Scientist: The target is a PilZ domain-containing protein from Exiguobacterium, with this sequence: MRYRRQETFRYILPNPRFIPYRLIWEDKELHDGEAQLLNISAHGLKMRCDYLFPLSEGLKVQVKLDLVPLIQPLDLTGHVRHRGQMGSLYDYGIRLESDSDETQQLVTMIKAYARENQ

The starting binder is a nanobody: QVQLVESGGGLVQAGGSLRLSCAASGITFSSYIMAWYRQDPGKQRALVARIYTSGNTFYDDSVKGRFTISRDNAKNTVHLQMNSLKPEDTAVYYCNALKFRSSDDYWGQGTQVTVSS

Predicted structure:
């Protein structure tokens, strides 16, 4: 039965969606800006922006997801796993460090957004 | 008590200009990301422009080159300079303030912009 299957696949957004992000290192904000959300799952996301991140093991990336009006915006924190270059833009693969409550809220938001954008 | 108060809306002919202002109180303004949204009749609010605490900006493609967002942290204001206005820019414009790690974002009551052909 389809509805009892695990929801482990990455959701690829069909239309551009832009989200706020900020970079934090040693508890200080280094930079904030707008990124295009490319895909998202319970444990990670990929986003595209015009800023070259100063990659170090202590760098945190925070994003604010406000994908569905009836669901509270969700602040997520993660670490860069991969960087790619797309011309003058950069793609960042982010591994999220969400707890179980944040993960469930994220899954709920992804499912609601996907339903509204079929 | 947080308040965002928009001003500067009105009626203008196509090709004209308007400057919207938003005065913020009750927040540490320099720590908030500020934005302008607009709502067309019968549609959801859509982002027009955003200005980050760093001063970085973002614009919807429909307004790039015509609109400029700016902020004055000393006066706790954010502005939207709207040039080369088109009838499709007709909407209620809303000021928005948001901050990371806060579940509360704030909205003004809106100001009407009407662009006549």

Where do they meet?

Colleague: On the target's strands. Numbering each chain sequentially, the binder's CDR2 hydrogen-bonds to the acidic target stretch from E29 to E34 and rests against F18 and P20. CDR3 covers target P20 to R22 and Q62 to K64, and reaches D75. All structures and outcomes here are computed predictions, untested by experiment.

Scientist: Binder N56, in CDR2, hydrogen-bonds to target H31 and the D32 backbone. Is the N56->S design a poorer binder than the start?

Colleague: No, it is predicted to be a better one, and it becomes the baseline. Serine only grazes target D32 and G33, but binder S54 now packs against H31 and D32, while CDR3 loses some contact with Q62 and K64. The smaller side chain may let CDR2 settle closer.

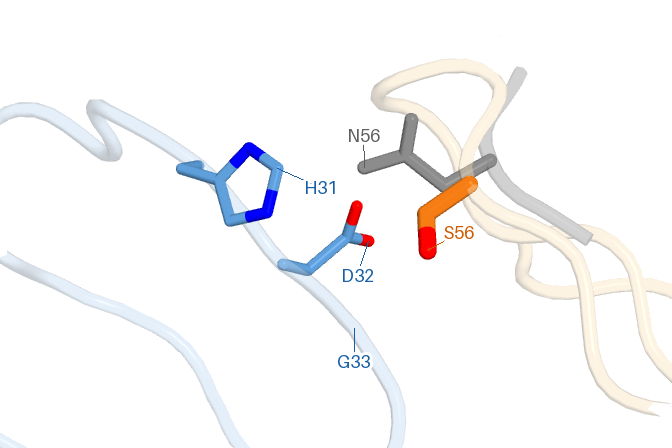
N56->S beside target H31, D32 and G33, with the old side chain gray, the new one orange and target residues blue. Only one of the repeated predictions is pictured each time, with dashes for its possible hydrogen bonds; the discussion ignores those that don't recur across predictions.

Scientist: Binder F100, in CDR3, lies against target P20, Y21, R22, Q62, V63 and K64. Is binding worse or better with F100->Q?

Colleague: Much worse, by prediction. No reliable binding arrangement emerges. A polar amide probably cannot replace a broad ring covering the nonpolar parts of these residues.

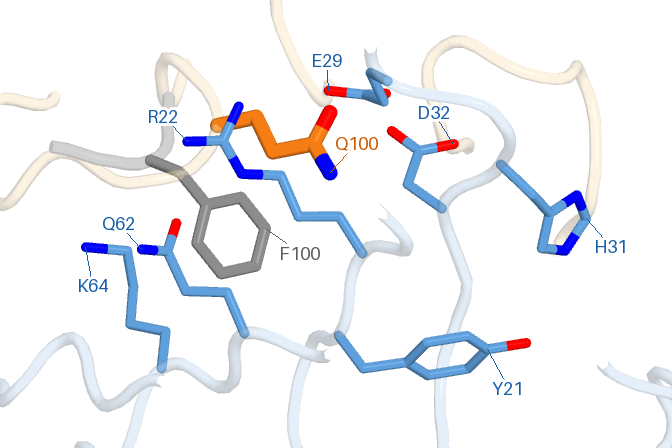
F100->Q overlaid on the baseline pose, with target Y21, R22, Q62 and K64.

Scientist: Binder S54 packs against target H31 and D32, hydrogen-bonding to D32's side chain and backbone. True or false: with S54->T, the design no longer binds as well as the baseline.

Colleague: True, it is expected to bind far less well. Its placement becomes uncertain, perhaps because this closely bonded turn has no room for an extra methyl group.

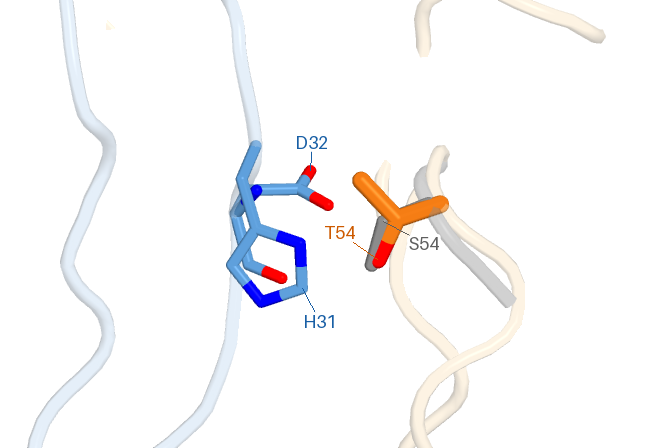
S54->T overlaid on the baseline pose, with target H31 and D32.

Scientist: Binder F58, in CDR2, rests on target F18 and E34. What happens to binding if I introduce F58->N?

Colleague: Predicted binding decreases sharply, and the complex is poorly defined. Asparagine is likely too short and polar to pack against the target's F18 ring.

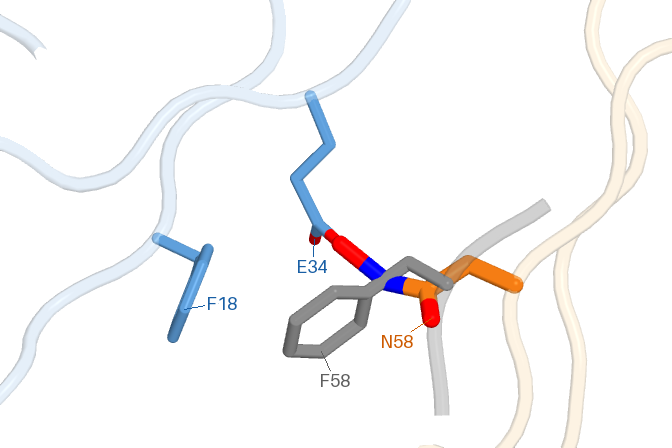
F58->N with target F18 and E34.

Scientist: Binder L98, in CDR3, touches target K64. Is L98->W an upgrade over the baseline?

Colleague: Yes, a predicted upgrade, so the baseline now carries N56->S/L98->W. Tryptophan keeps K64 and also reaches target P20. Binder R101 gains contacts with target D75 and T77, though binder S54 and F100 lose some packing. The larger ring plausibly bridges the proline and the lysine's hydrocarbon stem.

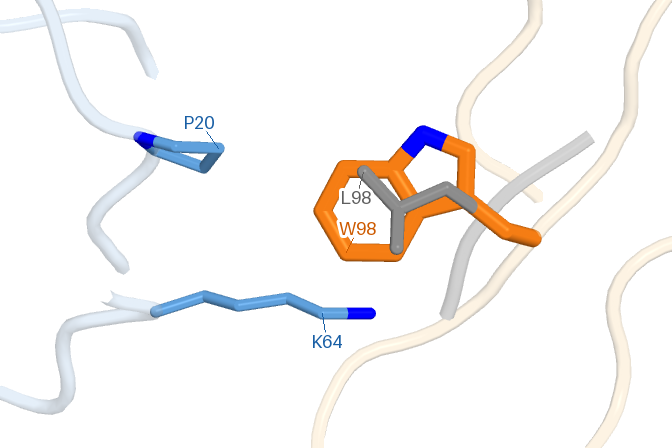
L98->W with target P20 and K64.

Scientist: Binder T53, in CDR2, hydrogen-bonds to target E29 and D32. Does the T53->E design bind less or more avidly than the baseline?

Colleague: Far less avidly in the prediction, with no dependable pose. The mutation removes a hydroxyl donor and brings a negative charge toward two carboxylates, so repulsion is a likely cause.

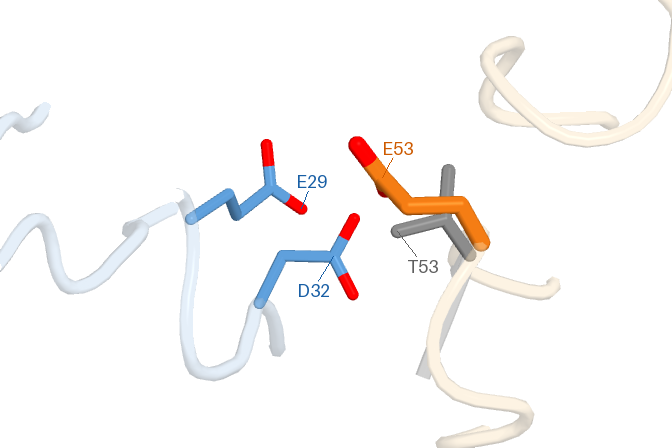
T53->E overlaid on the baseline pose, with target E29 and D32.

Scientist: Take F58->L, at the binder ring lying on target F18 and E34. Is that design a poorer binder than the baseline?

Colleague: Yes, it is predicted to be much poorer, and it cannot be placed with confidence. With asparagine also faring badly, this suggests that the site needs the ring's size and flat shape, beyond hydrophobicity alone.

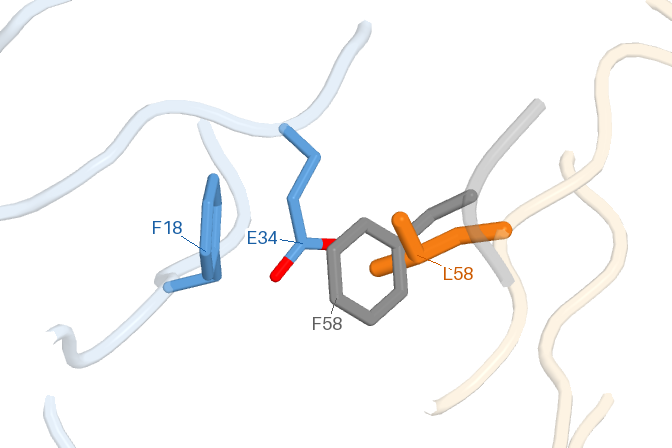
F58->L with target F18 and E34.

Scientist: In this baseline, binder F100 touches target P20, Y21, R22, V63 and K64. Is binding worse or better with F100->L?

Colleague: Computed binding is far worse, and no clear pose is found. Leucine stays nonpolar, but its branched shape probably covers this patch less fully than a ring.

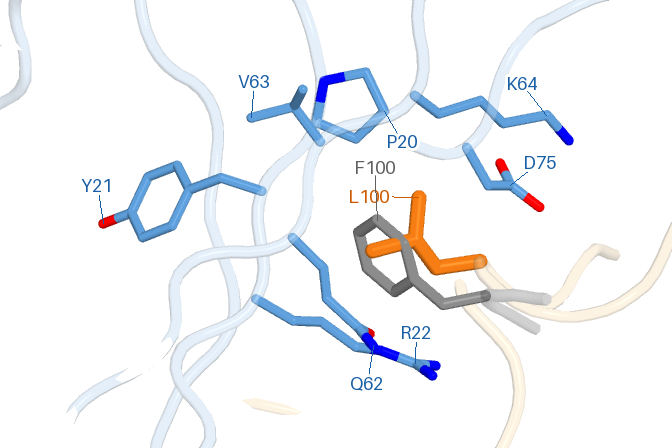
F100->L with target P20, Y21, R22, V63 and K64.

Scientist: Binder W98 spans target P20 and K64. True or false: with W98->E, binding falls short of the baseline.

Colleague: True, predicted binding is much weaker. Glutamate makes no lasting contact with the target, although binder F100 regains target Q62. No salt bridge to K64 appears, which suggests that this lysine serves mainly as a packing surface here.

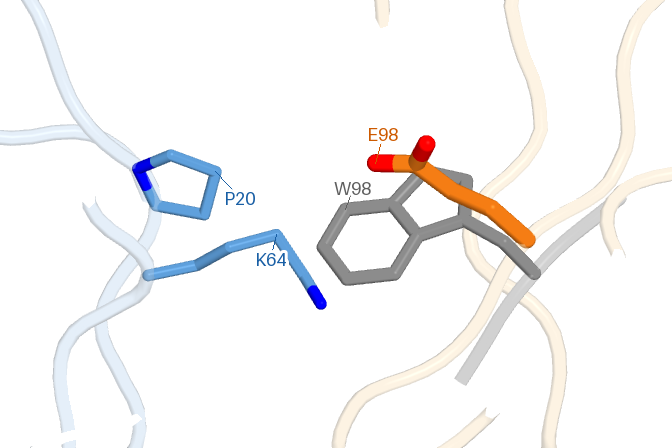
W98->E with target P20 and K64.

Scientist: Binder S56 just brushes target H31, D32 and G33. Suppose I introduce S56->E. What happens to binding?

Colleague: It is predicted to drop steeply. Glutamate hydrogen-bonds to H31 and packs against G33, but sits near target D50. That repulsion probably outweighs the new contacts. Asparagine also bonds to H31 yet trails serine, so staying small may matter more than that bond.

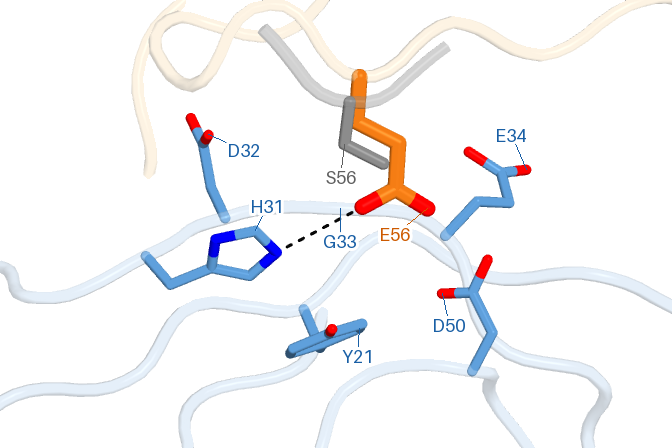
S56->E with target H31, D32, G33 and D50.

Scientist: Binder Y52, in CDR2, lies across target P20, D32, G33 and E34, hydrogen-bonding to E34 and the G33 backbone. Is Y52->S an upgrade?

Colleague: No, it is a large predicted downgrade. Serine contacts only D32, through packing and hydrogen bonds. Elsewhere, binder R50 picks up target P20, and binder R101 forms a salt bridge with target E102. These apparently cannot replace a side chain that both covers the strands and bonds to them.

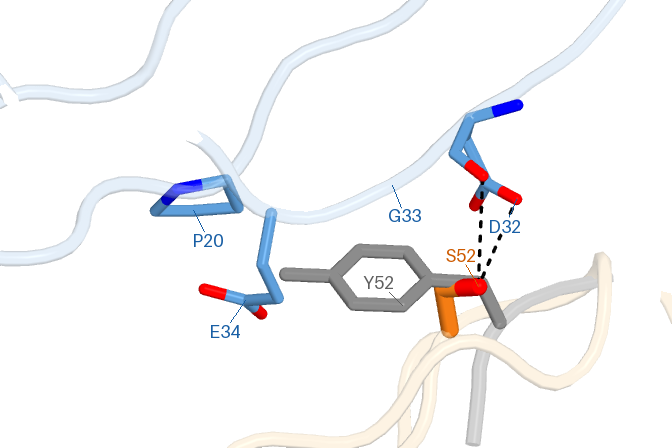
Y52->S with target P20, D32, G33 and E34.

Scientist: Consider F100->K, where the binder meets target P20 to R22, V63 and K64. Is this a poorer binder than the baseline?

Colleague: Yes, far poorer as modelled, with no trustworthy pose. Positive charge near R22 and K64 may hurt, but loss of the ring is what it shares with the glutamine and leucine designs.

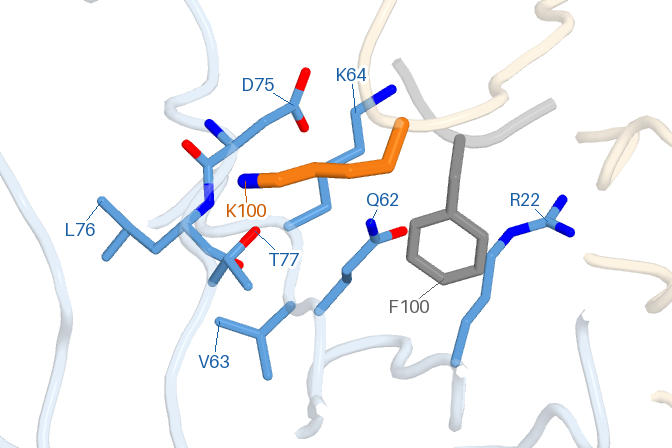
F100->K with target R22, Q62, V63, K64 and D75.

Scientist: W98->Y changes the binder ring resting on target P20 and K64. Is binding worse or better?

Colleague: Much worse, according to the prediction. Tyrosine keeps K64 but loses P20. Binder R101 also loses its packing on target D75 and its bond to T77, while binder F100 regains target Q62. Of the residues tried here, only tryptophan reaches P20, so reach seems to matter beyond aromaticity.

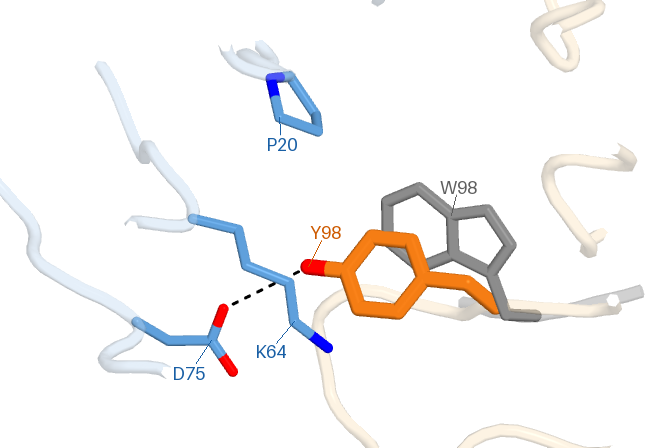
W98->Y with target P20, K64 and D75.

Scientist: With W98 present, binder S54 touches target H31 and hydrogen-bonds to D32. True or false: S54->T on this baseline binds less well.

Colleague: True, predicted binding is again far weaker and the pose unresolved. Threonine keeps a hydroxyl, so the same result in both backgrounds points to its branching as the problem.

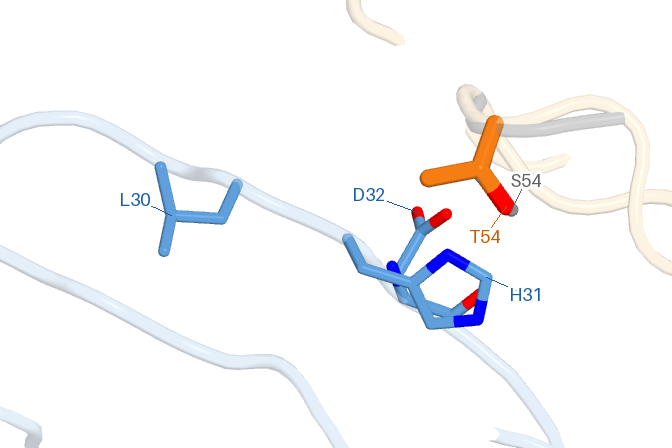
S54->T overlaid on the baseline pose, with target L30, H31 and D32.

Scientist: What happens to binding with F100->I, at the binder's contact with target P20 to R22, V63 and K64?

Colleague: Expected binding decreases greatly, and no convincing complex forms. Like leucine, isoleucine offers hydrophobicity without a flat aromatic face, which appears to be what this patch favors.

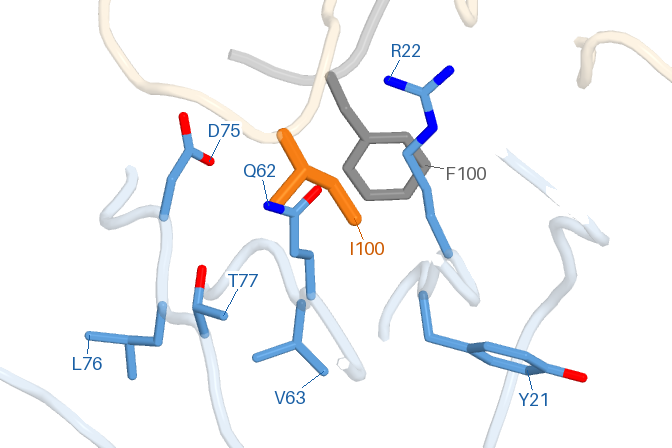
F100->I with target Y21, R22, Q62, V63 and D75.

Scientist: Binder R101, in CDR3, packs against target D75 and hydrogen-bonds to its backbone and to T77. Is R101->H an upgrade?

Colleague: No, it is a sideways move in predicted binding, and the baseline keeps arginine. Histidine packs against target Q62 and D75 without those hydrogen bonds. Either they contribute little or the new packing makes up for them.

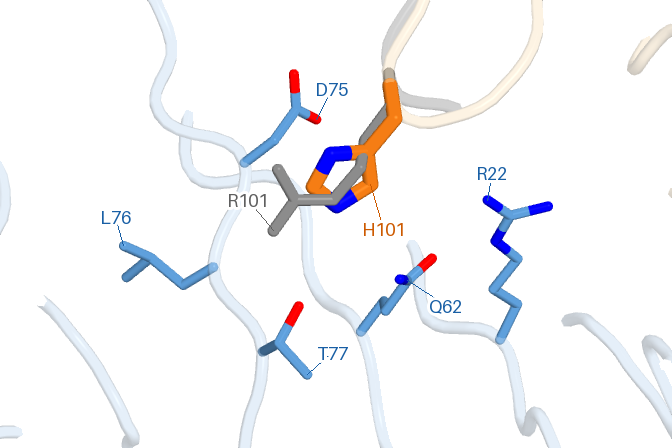
R101->H with target Q62, D75 and T77.

Scientist: Binder R50, in CDR2, forms a salt bridge with target E34. Does the R50->L design bind less or more avidly than the baseline?

Colleague: Much less avidly, as computed, and its position on the target is uncertain. Leucine cannot pair with E34, so the loss probably reflects a missing positive partner for this acidic stretch.

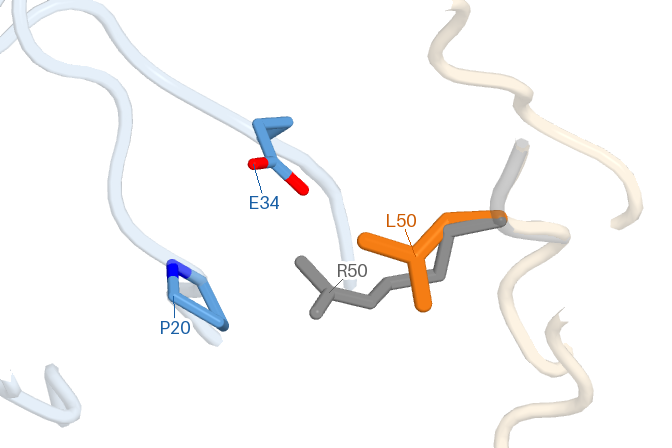
R50->L overlaid on the baseline pose, with target P20 and E34.

Scientist: Which design is best overall?

Colleague: N56->S/L98->W, which has a confidently modelled interface and is predicted to bind far better than the start. Its sequence is: QVQLVESGGGLVQAGGSLRLSCAASGITFSSYIMAWYRQDPGKQRALVARIYTSGSTFYDDSVKGRFTISRDNAKNTVHLQMNSLKPEDTAVYYCNAWKFRSSDDYWGQGTQVTVSS

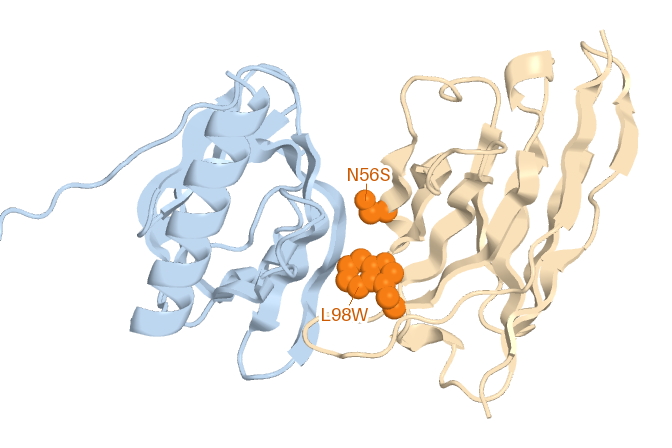
The final complex, with the target pale blue, the binder pale orange, and the N56->S/L98->W side chains as orange spheres.

Scientist: What does this target want from a binder?

Colleague: The predictions favor aromatic rings laid across its strands: binder Y52 over target P20 and D32 to E34, F58 against target F18, W98 bridging target P20 and K64, and F100 on the patch around target Y21 and V63. Along the acidic stretch, they favor binder R50 paired with target E34, the hydroxyl-bearing T53 and S54 bonding to target D32, and a small serine at binder position 56. Binder position 101 accepts arginine or histidine.

They argue against shrinking those rings or swapping them for aliphatic or polar side chains, adding a branch at binder position 54, removing the charge at 50, or placing glutamate at 53, 56 or 98.